# Shaping a minibinder against the lectin domain of pierisin

The binder covers a patch of strands and loops on a ricin B-type lectin domain of pierisin, from the butterfly Pieris brassicae. The strands present glutamates and nonpolar side chains, while the loops offer tyrosines, an asparagine, an aspartate and a glycine-rich stretch.

Target sequence: GEFMIESIKDKNSFLDLSKNVNGGIIHSNVYSGGDNQIWVFSYDDNKKAYKIKSYQNSSLYLSWDSNASSKEIILRGYTNSGSNNQYWQIEQTGKNYRLRNLLNLNMIITAQDKSSAFGGKEVIVNTEISNSNTKSSQEWNII

Starting binder, a helical protein of 64 residues: MTEKQFRRLERLIRLFRRYARRAAGNPGEREAAYAAMRQFIGVFRKRDPELYEEHKEGLERLLR

Here is the predicted structure of the unmutated complex.
Amino acid sequence: GEFMIESIKDKNSFLDLSKNVNGGIIHSNVYSGGDNQIWVFSYDDNKKAYKIKSYQNSSLYLSWDSNASSKEIILRGYTNSGSNNQYWQIEQTGKNYRLRNLLNLNMIITAQDKSSAFGGKEVIVNTEISNSNTKSSQEWNII
Amino acid sequence: MTEKQFRRLERLIRLFRRYARRAAGNPGEREAAYAAMRQFIGVFRKRDPELYEEHKEGLERLLR
């Protein structure tokens, strides 16, 4: 189905495809009403995980940009490669969710305070945060 | 009115109701929730002005 992905850390902050191009950075931004803040979830029974594509551009999938090393932390919209970096396990945490990357399940979509180059805030993959004061940066409402 | 306009309105209404429930259930978050709801309405008005006029009274009731 079609959903927006809202940060629990920051009110009025939604996963957002910053540019409608292959490799466009994924960041978070205030509600715009744009199709670039809407995501289409498709479950893959073999992978036991979801592919999550942009409603704005159905060829672009939410992807961990792991092309250089396991230390790369950026999220981008990439065309379909079939690789595990484009698959996400959705883990329920109370009434909210965490999105774990199938390439490395310790890597979770994480909201940051730092401004993005595109007027929003940076969103990265990071290891699990257990601190009760900051764990909300890894929690998302899917609406 | 197109199917895409209807879906955009449906998502907006769900988002609006979520924030209204936050405001009602969490007095300390009331101002932040209403600020977000006003921004949602402003964006909707800009993108779909005729549809906004049709539905504005219902949305504005939730702000009161």

On the binder's first helix, Lys4, Arg11, Arg18 and Arg22 form salt bridges with the target's acidic residues, and Leu15 rests on target Phe14, Tyr31 and Ile143. The second helix runs along the target loop from Tyr31 to Gly33.

None of these binders has been made or assayed; all structures and binding outcomes are computed. Each candidate is built from and compared with the current lead, the best design so far.

## Phe40 to Leu

Binder Phe40, on the second helix, lies against target Tyr31. With leucine there, computed binding is about unchanged, and the starting design remains the lead. Leucine also reaches Tyr31, which suggests that a smaller nonpolar group can supply this contact.

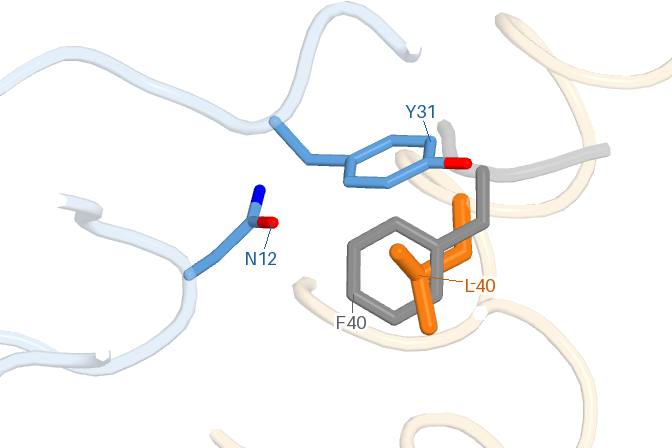
Phe40 to Leu beside target Asn12 and Tyr31, with the old side chain gray, the new one orange and target residues blue. Here and below, any dashes link polar atoms that lie close in one sampled model; the text follows the consensus of the predictions, so the two can differ.

## Asp48 to Tyr

Asp48 sits in a binder loop and has no lasting contact with the target. Mutated to tyrosine, it gives a candidate that is predicted to bind better and becomes the lead. The ring grazes target Gly33, and binder Arg8 gains a salt bridge to target Asp35. Removing a negative charge near that aspartate may matter as much as adding the ring.

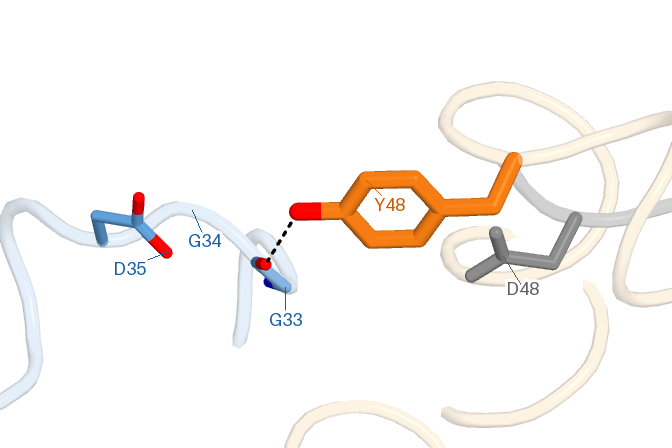
Asp48 to Tyr, with target Gly33, Gly34 and Asp35.

## Phe40 to Tyr and Leu62 to Ala

In the current lead, Phe40 touches target Asn12 and Tyr31, while Leu62, on the third helix, has no stable target contact. With both mutations, predicted affinity is far lower. Tyr40 hydrogen-bonds to target Asn12 and meets Phe14 and Tyr31, but binder Tyr19 loses its bond to the Asn12 backbone, and binder Arg22 its salt bridge to target Glu6. The hydroxyl may disturb its neighbours, or alanine may loosen the helical bundle.

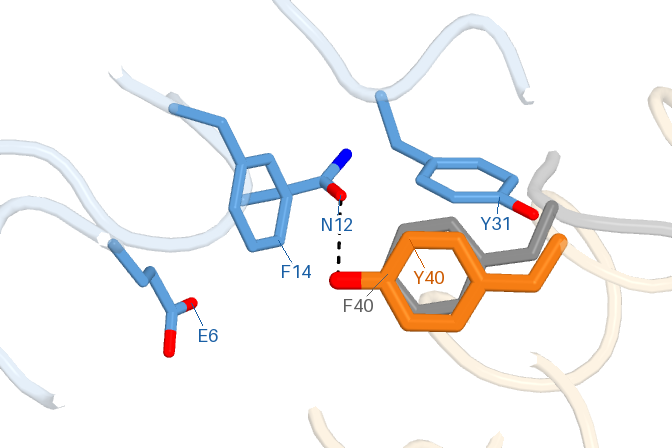
Phe40 to Tyr, with target Glu6, Asn12, Phe14 and Tyr31.

## Gln39 to Glu

Binder Gln39, on the second helix, hydrogen-bonds to target Asn12 and the backbone of Tyr31. Computed binding goes down sharply with glutamate. The new residue only brushes Asn12, and binder Arg47 loses its bond to the backbone of target Ser32. Unlike glutamine, charged glutamate cannot donate a hydrogen bond, which may be costly in this lead.

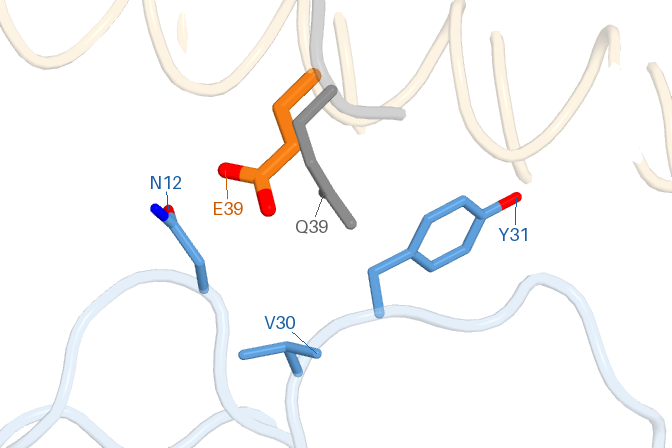
Gln39 to Glu, with target Asn12, Val30 and Tyr31.

## Phe16 to Leu

Phe16, on the binder's first helix, makes no persistent target contact. Predicted affinity is higher with leucine, and the mutation is carried forward. Leu16 also stays off the target, but binder Arg14 gains a hydrogen bond to the backbone of target Glu2. Binder Arg18 stops packing against target Asn141, and binder Gln39 loses its bond to the Tyr31 backbone. The helices may settle differently, though these contacts do not clearly explain the gain.

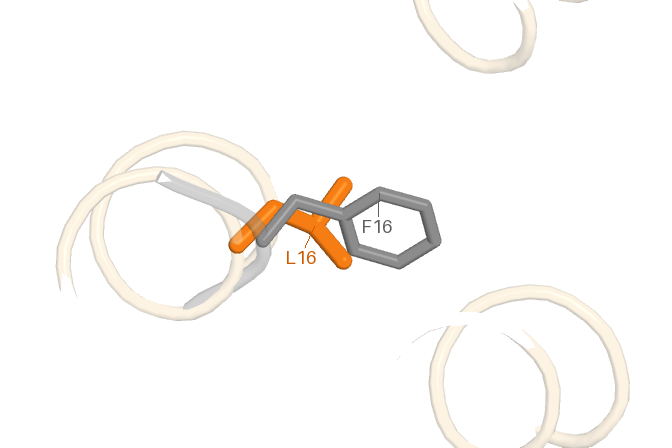
Phe16 to Leu, with no target residue near enough to draw.

## Leu15 to Ile and Phe40 to Arg

Binder Leu15 lies on target Phe14 and Tyr31, and binder Phe40 on Asn12 and Tyr31. The double mutant scores far below the current lead, and the model cannot place it reliably on the target. A charge in this aromatic cluster is a plausible cause, but the two effects are not separated.

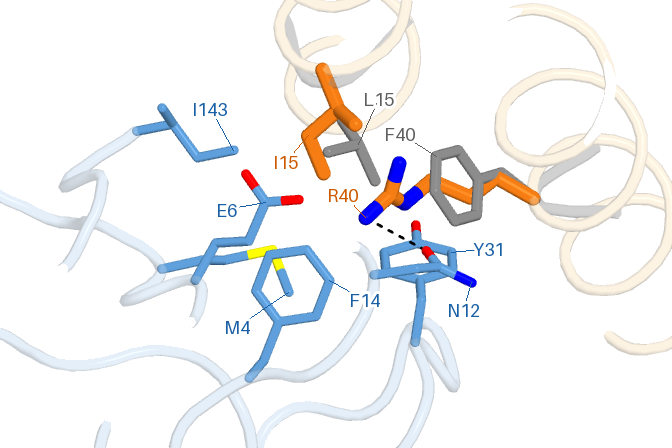
Leu15 to Ile and Phe40 to Arg, with target Met4, Glu6, Asn12, Phe14, Tyr31 and Ile143.

## Arg18 to Val and Gln39 to Glu

Binder Arg18 hydrogen-bonds to target Asn141 and leans on Ile143, while binder Gln39 now bonds only to target Asn12. Computed binding goes up, and both mutations enter the lead. Val18 keeps the Ile143 contact and Glu39 the Asn12 bond, although binder Tyr19 releases the Asn12 backbone.

A compact nonpolar residue may suit Ile143 better than a flexible, charged one. Glutamate may be tolerated now because the bond from position 39 to the Tyr31 backbone is already gone. Neither mutation can be credited alone.

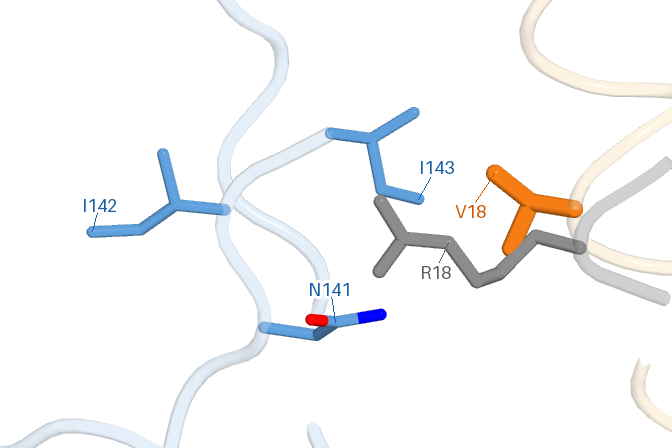
Arg18 to Val, with target Asn141, Ile142 and Ile143.

## Ala32 to Ser and Phe40 to Tyr

On the binder's second helix, Ala32 has no regular target partner, and Phe40 now touches target Asn12, Phe14 and Tyr31. This candidate is predicted to bind worse. Ser32 stays off the target, while Tyr40 gains a hydrogen bond to Asn12 and loses Phe14, possibly a poor exchange.

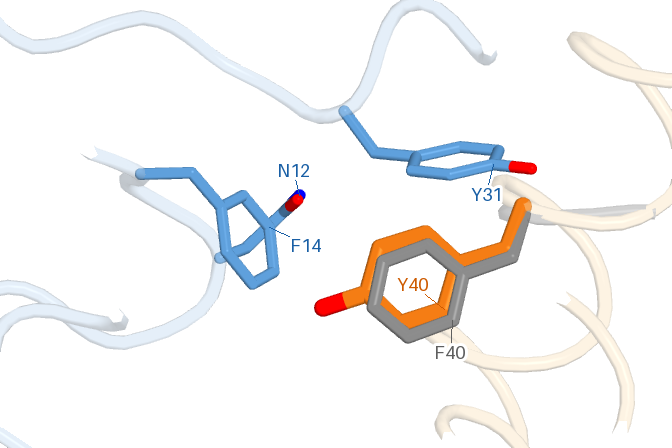
Phe40 to Tyr, with target Asn12, Phe14 and Tyr31.

## Arg7 to Lys and Phe40 to Tyr

The same change to the ring that contacts target Asn12, Phe14 and Tyr31 comes with lysine for binder Arg7, which pairs with target Glu2. Predicted affinity is lower. Lys7 preserves the salt bridge, and Tyr40 again bonds to Asn12 while leaving Phe14, so suspicion falls mainly on the tyrosine.

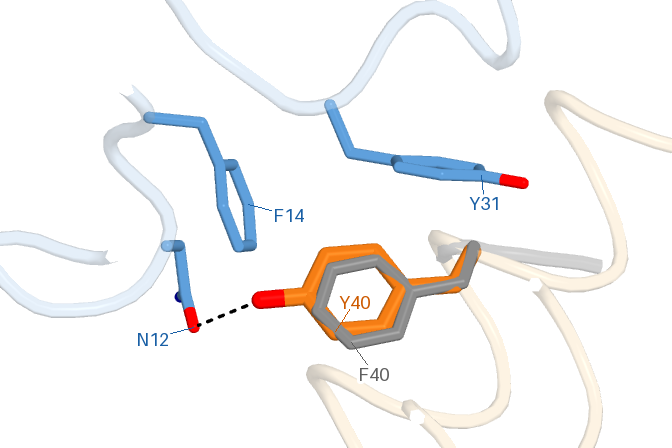
Phe40 to Tyr beside target Asn12, Phe14 and Tyr31.

## Val18 to Lys and Arg47 to Lys

Binder Val18 contacts target Ile143. Arg47, on the second helix, bonds to the backbone of target Ser32 and lies over Gly33. With lysine at both positions, computed binding goes down steeply.

Lys18 leaves Ile143 and only skims target Asn141, while Lys47 keeps Gly33 without the backbone bond. Binder Glu39 also loses its bond to target Asn12, and binder Tyr48 its packing against Gly33. Lysine seems to replace neither valine's nonpolar surface nor arginine's broad hydrogen-bonding tip.

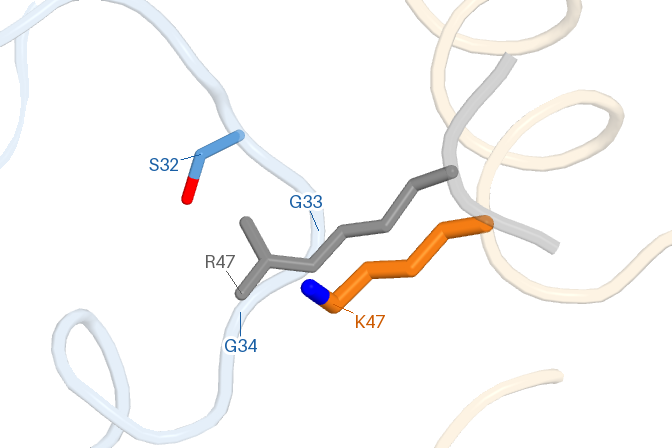
Arg47 to Lys, with target Ser32, Gly33 and Gly34.

## Arg8 to Lys and Phe40 to Leu

Binder Arg8 pairs with target Asp35, and binder Phe40 spans target Asn12, Phe14 and Tyr31. The candidate is predicted to bind much worse. Lys8 keeps the salt bridge, but Leu40 reaches only Tyr31. Leucine is neutral in the starting design, where Phe40 touches only Tyr31, so it may cost more once the ring has a wider role. A penalty from Lys8 is also possible.

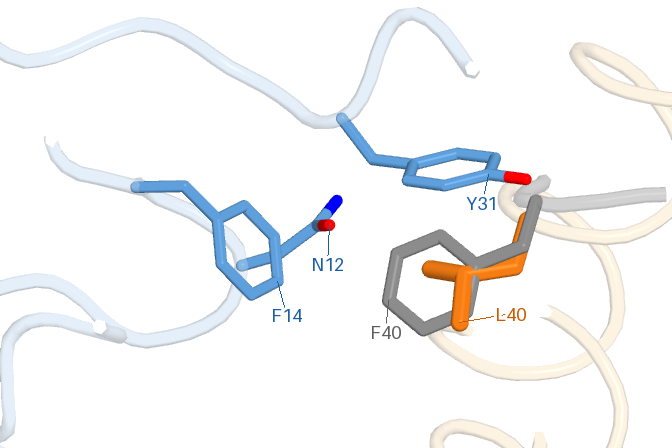
Phe40 to Leu, with target Asn12, Phe14 and Tyr31.

## Gly42 to Ala

Gly42 lies in the binder's second helix without a stable target contact. Alanine leaves predicted affinity about the same and is not kept. It generally favors a helix more than glycine does, but here it adds no contact, and binder Glu39 loses its bond to target Asn12.

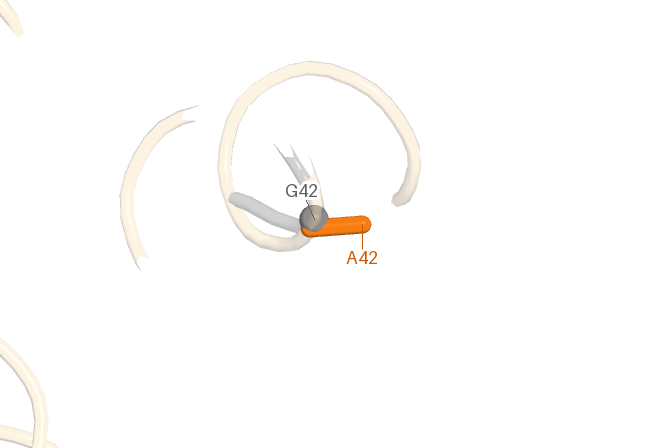
Gly42 to Ala, with no target residue close enough to show.

## Leu15 to Ile and Ala32 to Ser

Binder Leu15 rests on target Phe14 and Tyr31, whereas binder Ala32 has no lasting partner on the target. This pair scores below the current lead. Ile15 keeps both aromatic contacts and adds target Met4, and binder Ser32 grazes target Lys11. The contacts alone do not account for the decline.

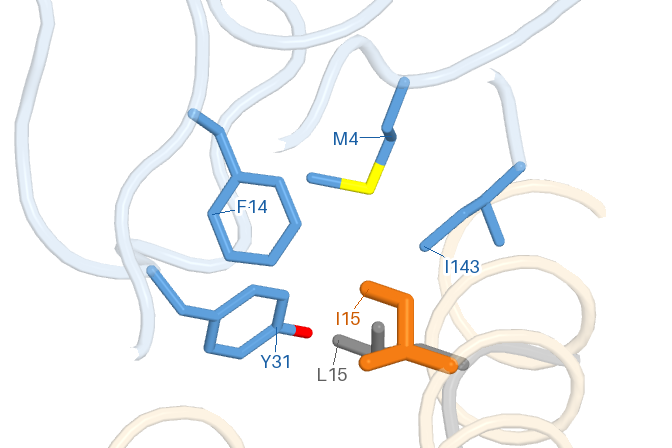
Leu15 to Ile, with target Met4, Phe14, Tyr31 and Ile143.

## Phe40 to Tyr

Here the only change is a hydroxyl on binder Phe40, amid target Asn12, Phe14 and Tyr31. Computed binding goes down. Tyr40 retains all these partners and hydrogen-bonds to Asn12, while binder Glu39 loses its own bond there. Loss of Phe14 therefore cannot explain every tyrosine result. More likely, the hydroxyl costs more to accommodate than its hydrogen bond returns.

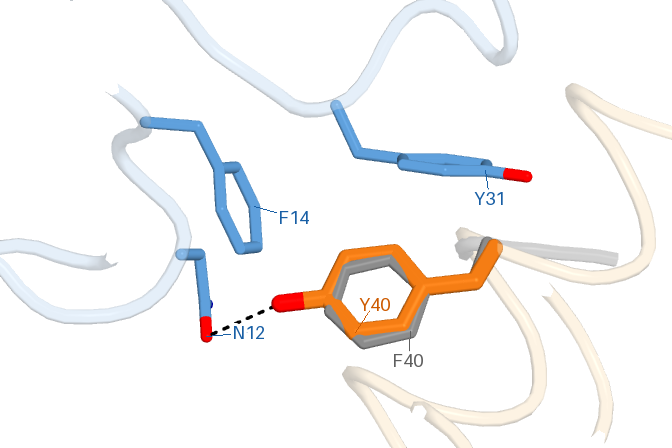
Phe40 to Tyr among target Asn12, Phe14 and Tyr31.

## Arg14 to Glu and Arg47 to Tyr

Binder Arg14 leans on target Ile143, and binder Arg47 holds the target loop at Ser32 and Gly33. Predicted affinity is lower for the double mutant. Glu14 and Tyr47 make only glancing contact with Ile143 and Ser32, respectively. New bonds elsewhere, including one from binder Arg8 to the Gly33 backbone, apparently do not compensate. Glutamate may also be unwelcome near the target's acidic strands.

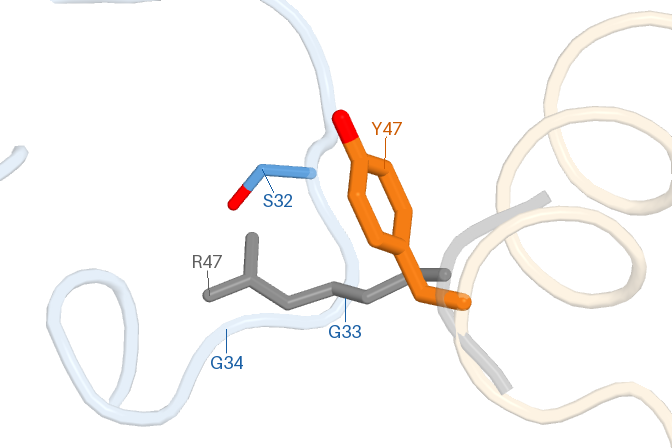
Arg47 to Tyr, with target Ser32, Gly33 and Gly34.

## Lys4 to Arg and Phe40 to Arg

Binder Lys4 forms a salt bridge with target Asp35, and binder Phe40 sits against target Asn12, Phe14 and Tyr31. With arginine at both, the candidate scores far below the current lead. No dependable bound arrangement emerges. Position 4 keeps its charge, and both Arg40 candidates behave alike, which points toward position 40.

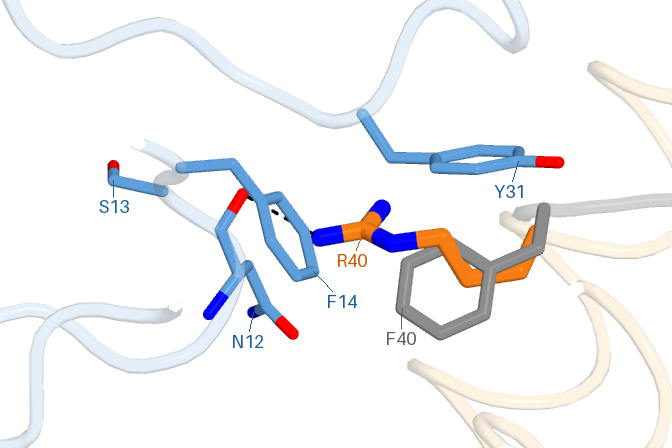
Phe40 to Arg, with target Asn12, Ser13, Phe14 and Tyr31.

## Leu15 to Ile

Binder Leu15, in contact with target Phe14 and Tyr31, now changes alone. The candidate is predicted to bind worse, even though Ile15 keeps both partners and reaches target Met4. Isoleucine branches closer to the backbone, which may suit the helix or the aromatic surface less well. An added contact need not mean a better fit.

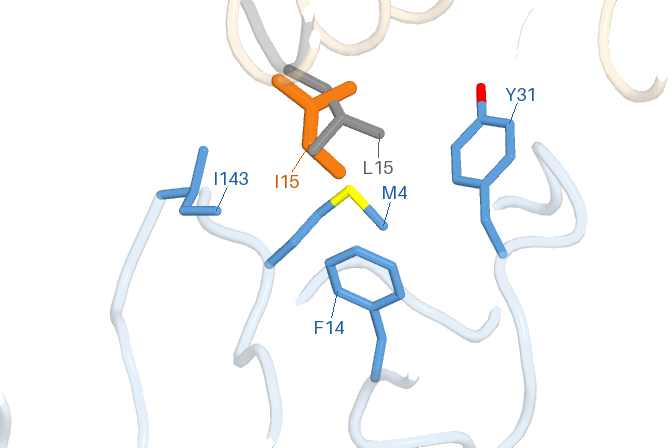
Leu15 to Ile beside target Met4, Phe14, Tyr31 and Ile143.

## Leu15 to Phe and Arg22 to Met

On the binder's first helix, Leu15 meets target Phe14 and Tyr31, and Arg22 pairs with target Glu6. Computed binding goes far down when both change, and the binder's placement becomes uncertain. Phenylalanine may crowd the target's rings, and methionine cannot form a salt bridge. Either could be responsible.

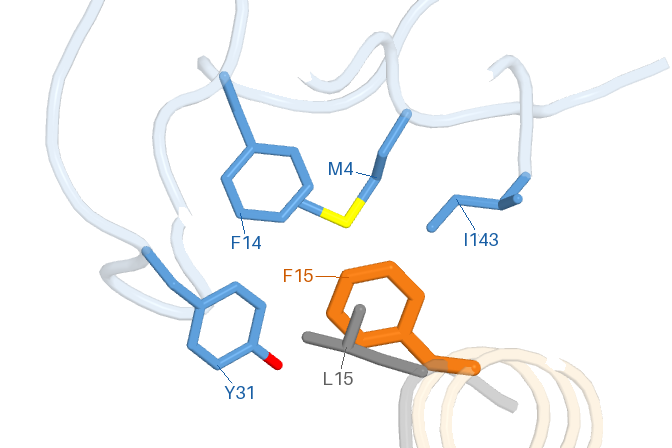
Leu15 to Phe, with target Met4, Phe14, Tyr31 and Ile143.

## Lys4 to Ala

Lys4, near the start of the binder's first helix, pairs with target Asp35. With alanine, predicted affinity is essentially unchanged, and the lead stands. The salt bridge disappears, but binder Arg8 and Arg11 also engage Asp35, probably making the lysine redundant.

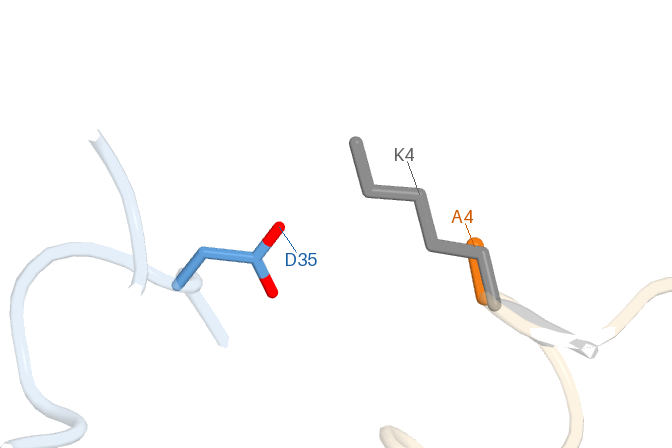
Lys4 to Ala, with target Asp35.

## Asp48 to Tyr, Phe16 to Leu, Arg18 to Val and Gln39 to Glu together

The best design carries these four mutations. It is predicted to bind far better than the starting binder, with a confidently modelled interface.

Final sequence: MTEKQFRRLERLIRLLRVYARRAAGNPGEREAAYAAMREFIGVFRKRYPELYEEHKEGLERLLR

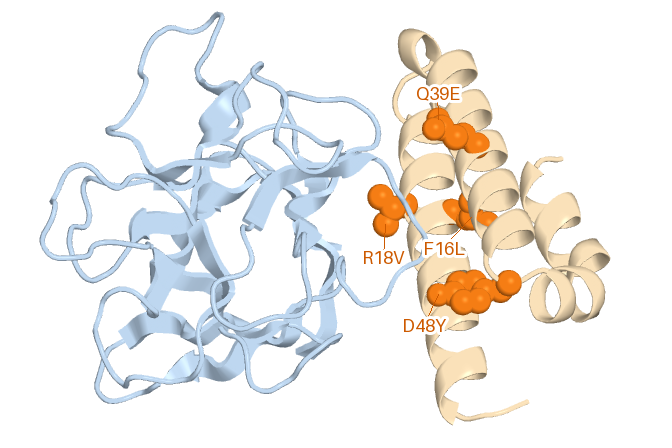
The whole final complex, with the target pale blue, the binder pale orange and side chains that differ from the start as orange spheres.

The predictions favor a nonpolar centre, with binder Leu15 and Phe40 against target Phe14 and Tyr31, and binder Leu12 and Val43 also resting on Tyr31. Shape matters here, since isoleucine at 15 and tyrosine at 40 each lower computed binding alone. Arginine at 40, phenylalanine at 15 and, in the final lead, leucine at 40 are also best avoided, though that evidence comes from paired mutations.

Around this centre, the favored binder meets target Glu2, Glu6 and Asp35 with Arg7, Arg8, Arg11 and Arg22, while its Lys4 is dispensable. It covers the target's Ser32 and Gly33 backbone with the large hydrogen-bonding side chains of Arg47 and Tyr48, and sets a compact Val18 against target Ile143. Lysines at 18 and 47 together fare poorly.

Target Asn12 takes polar partners in binder Tyr19 and Glu39, but the predictions support that glutamate only in the company of Leu16 and Val18, so these residues are best carried together.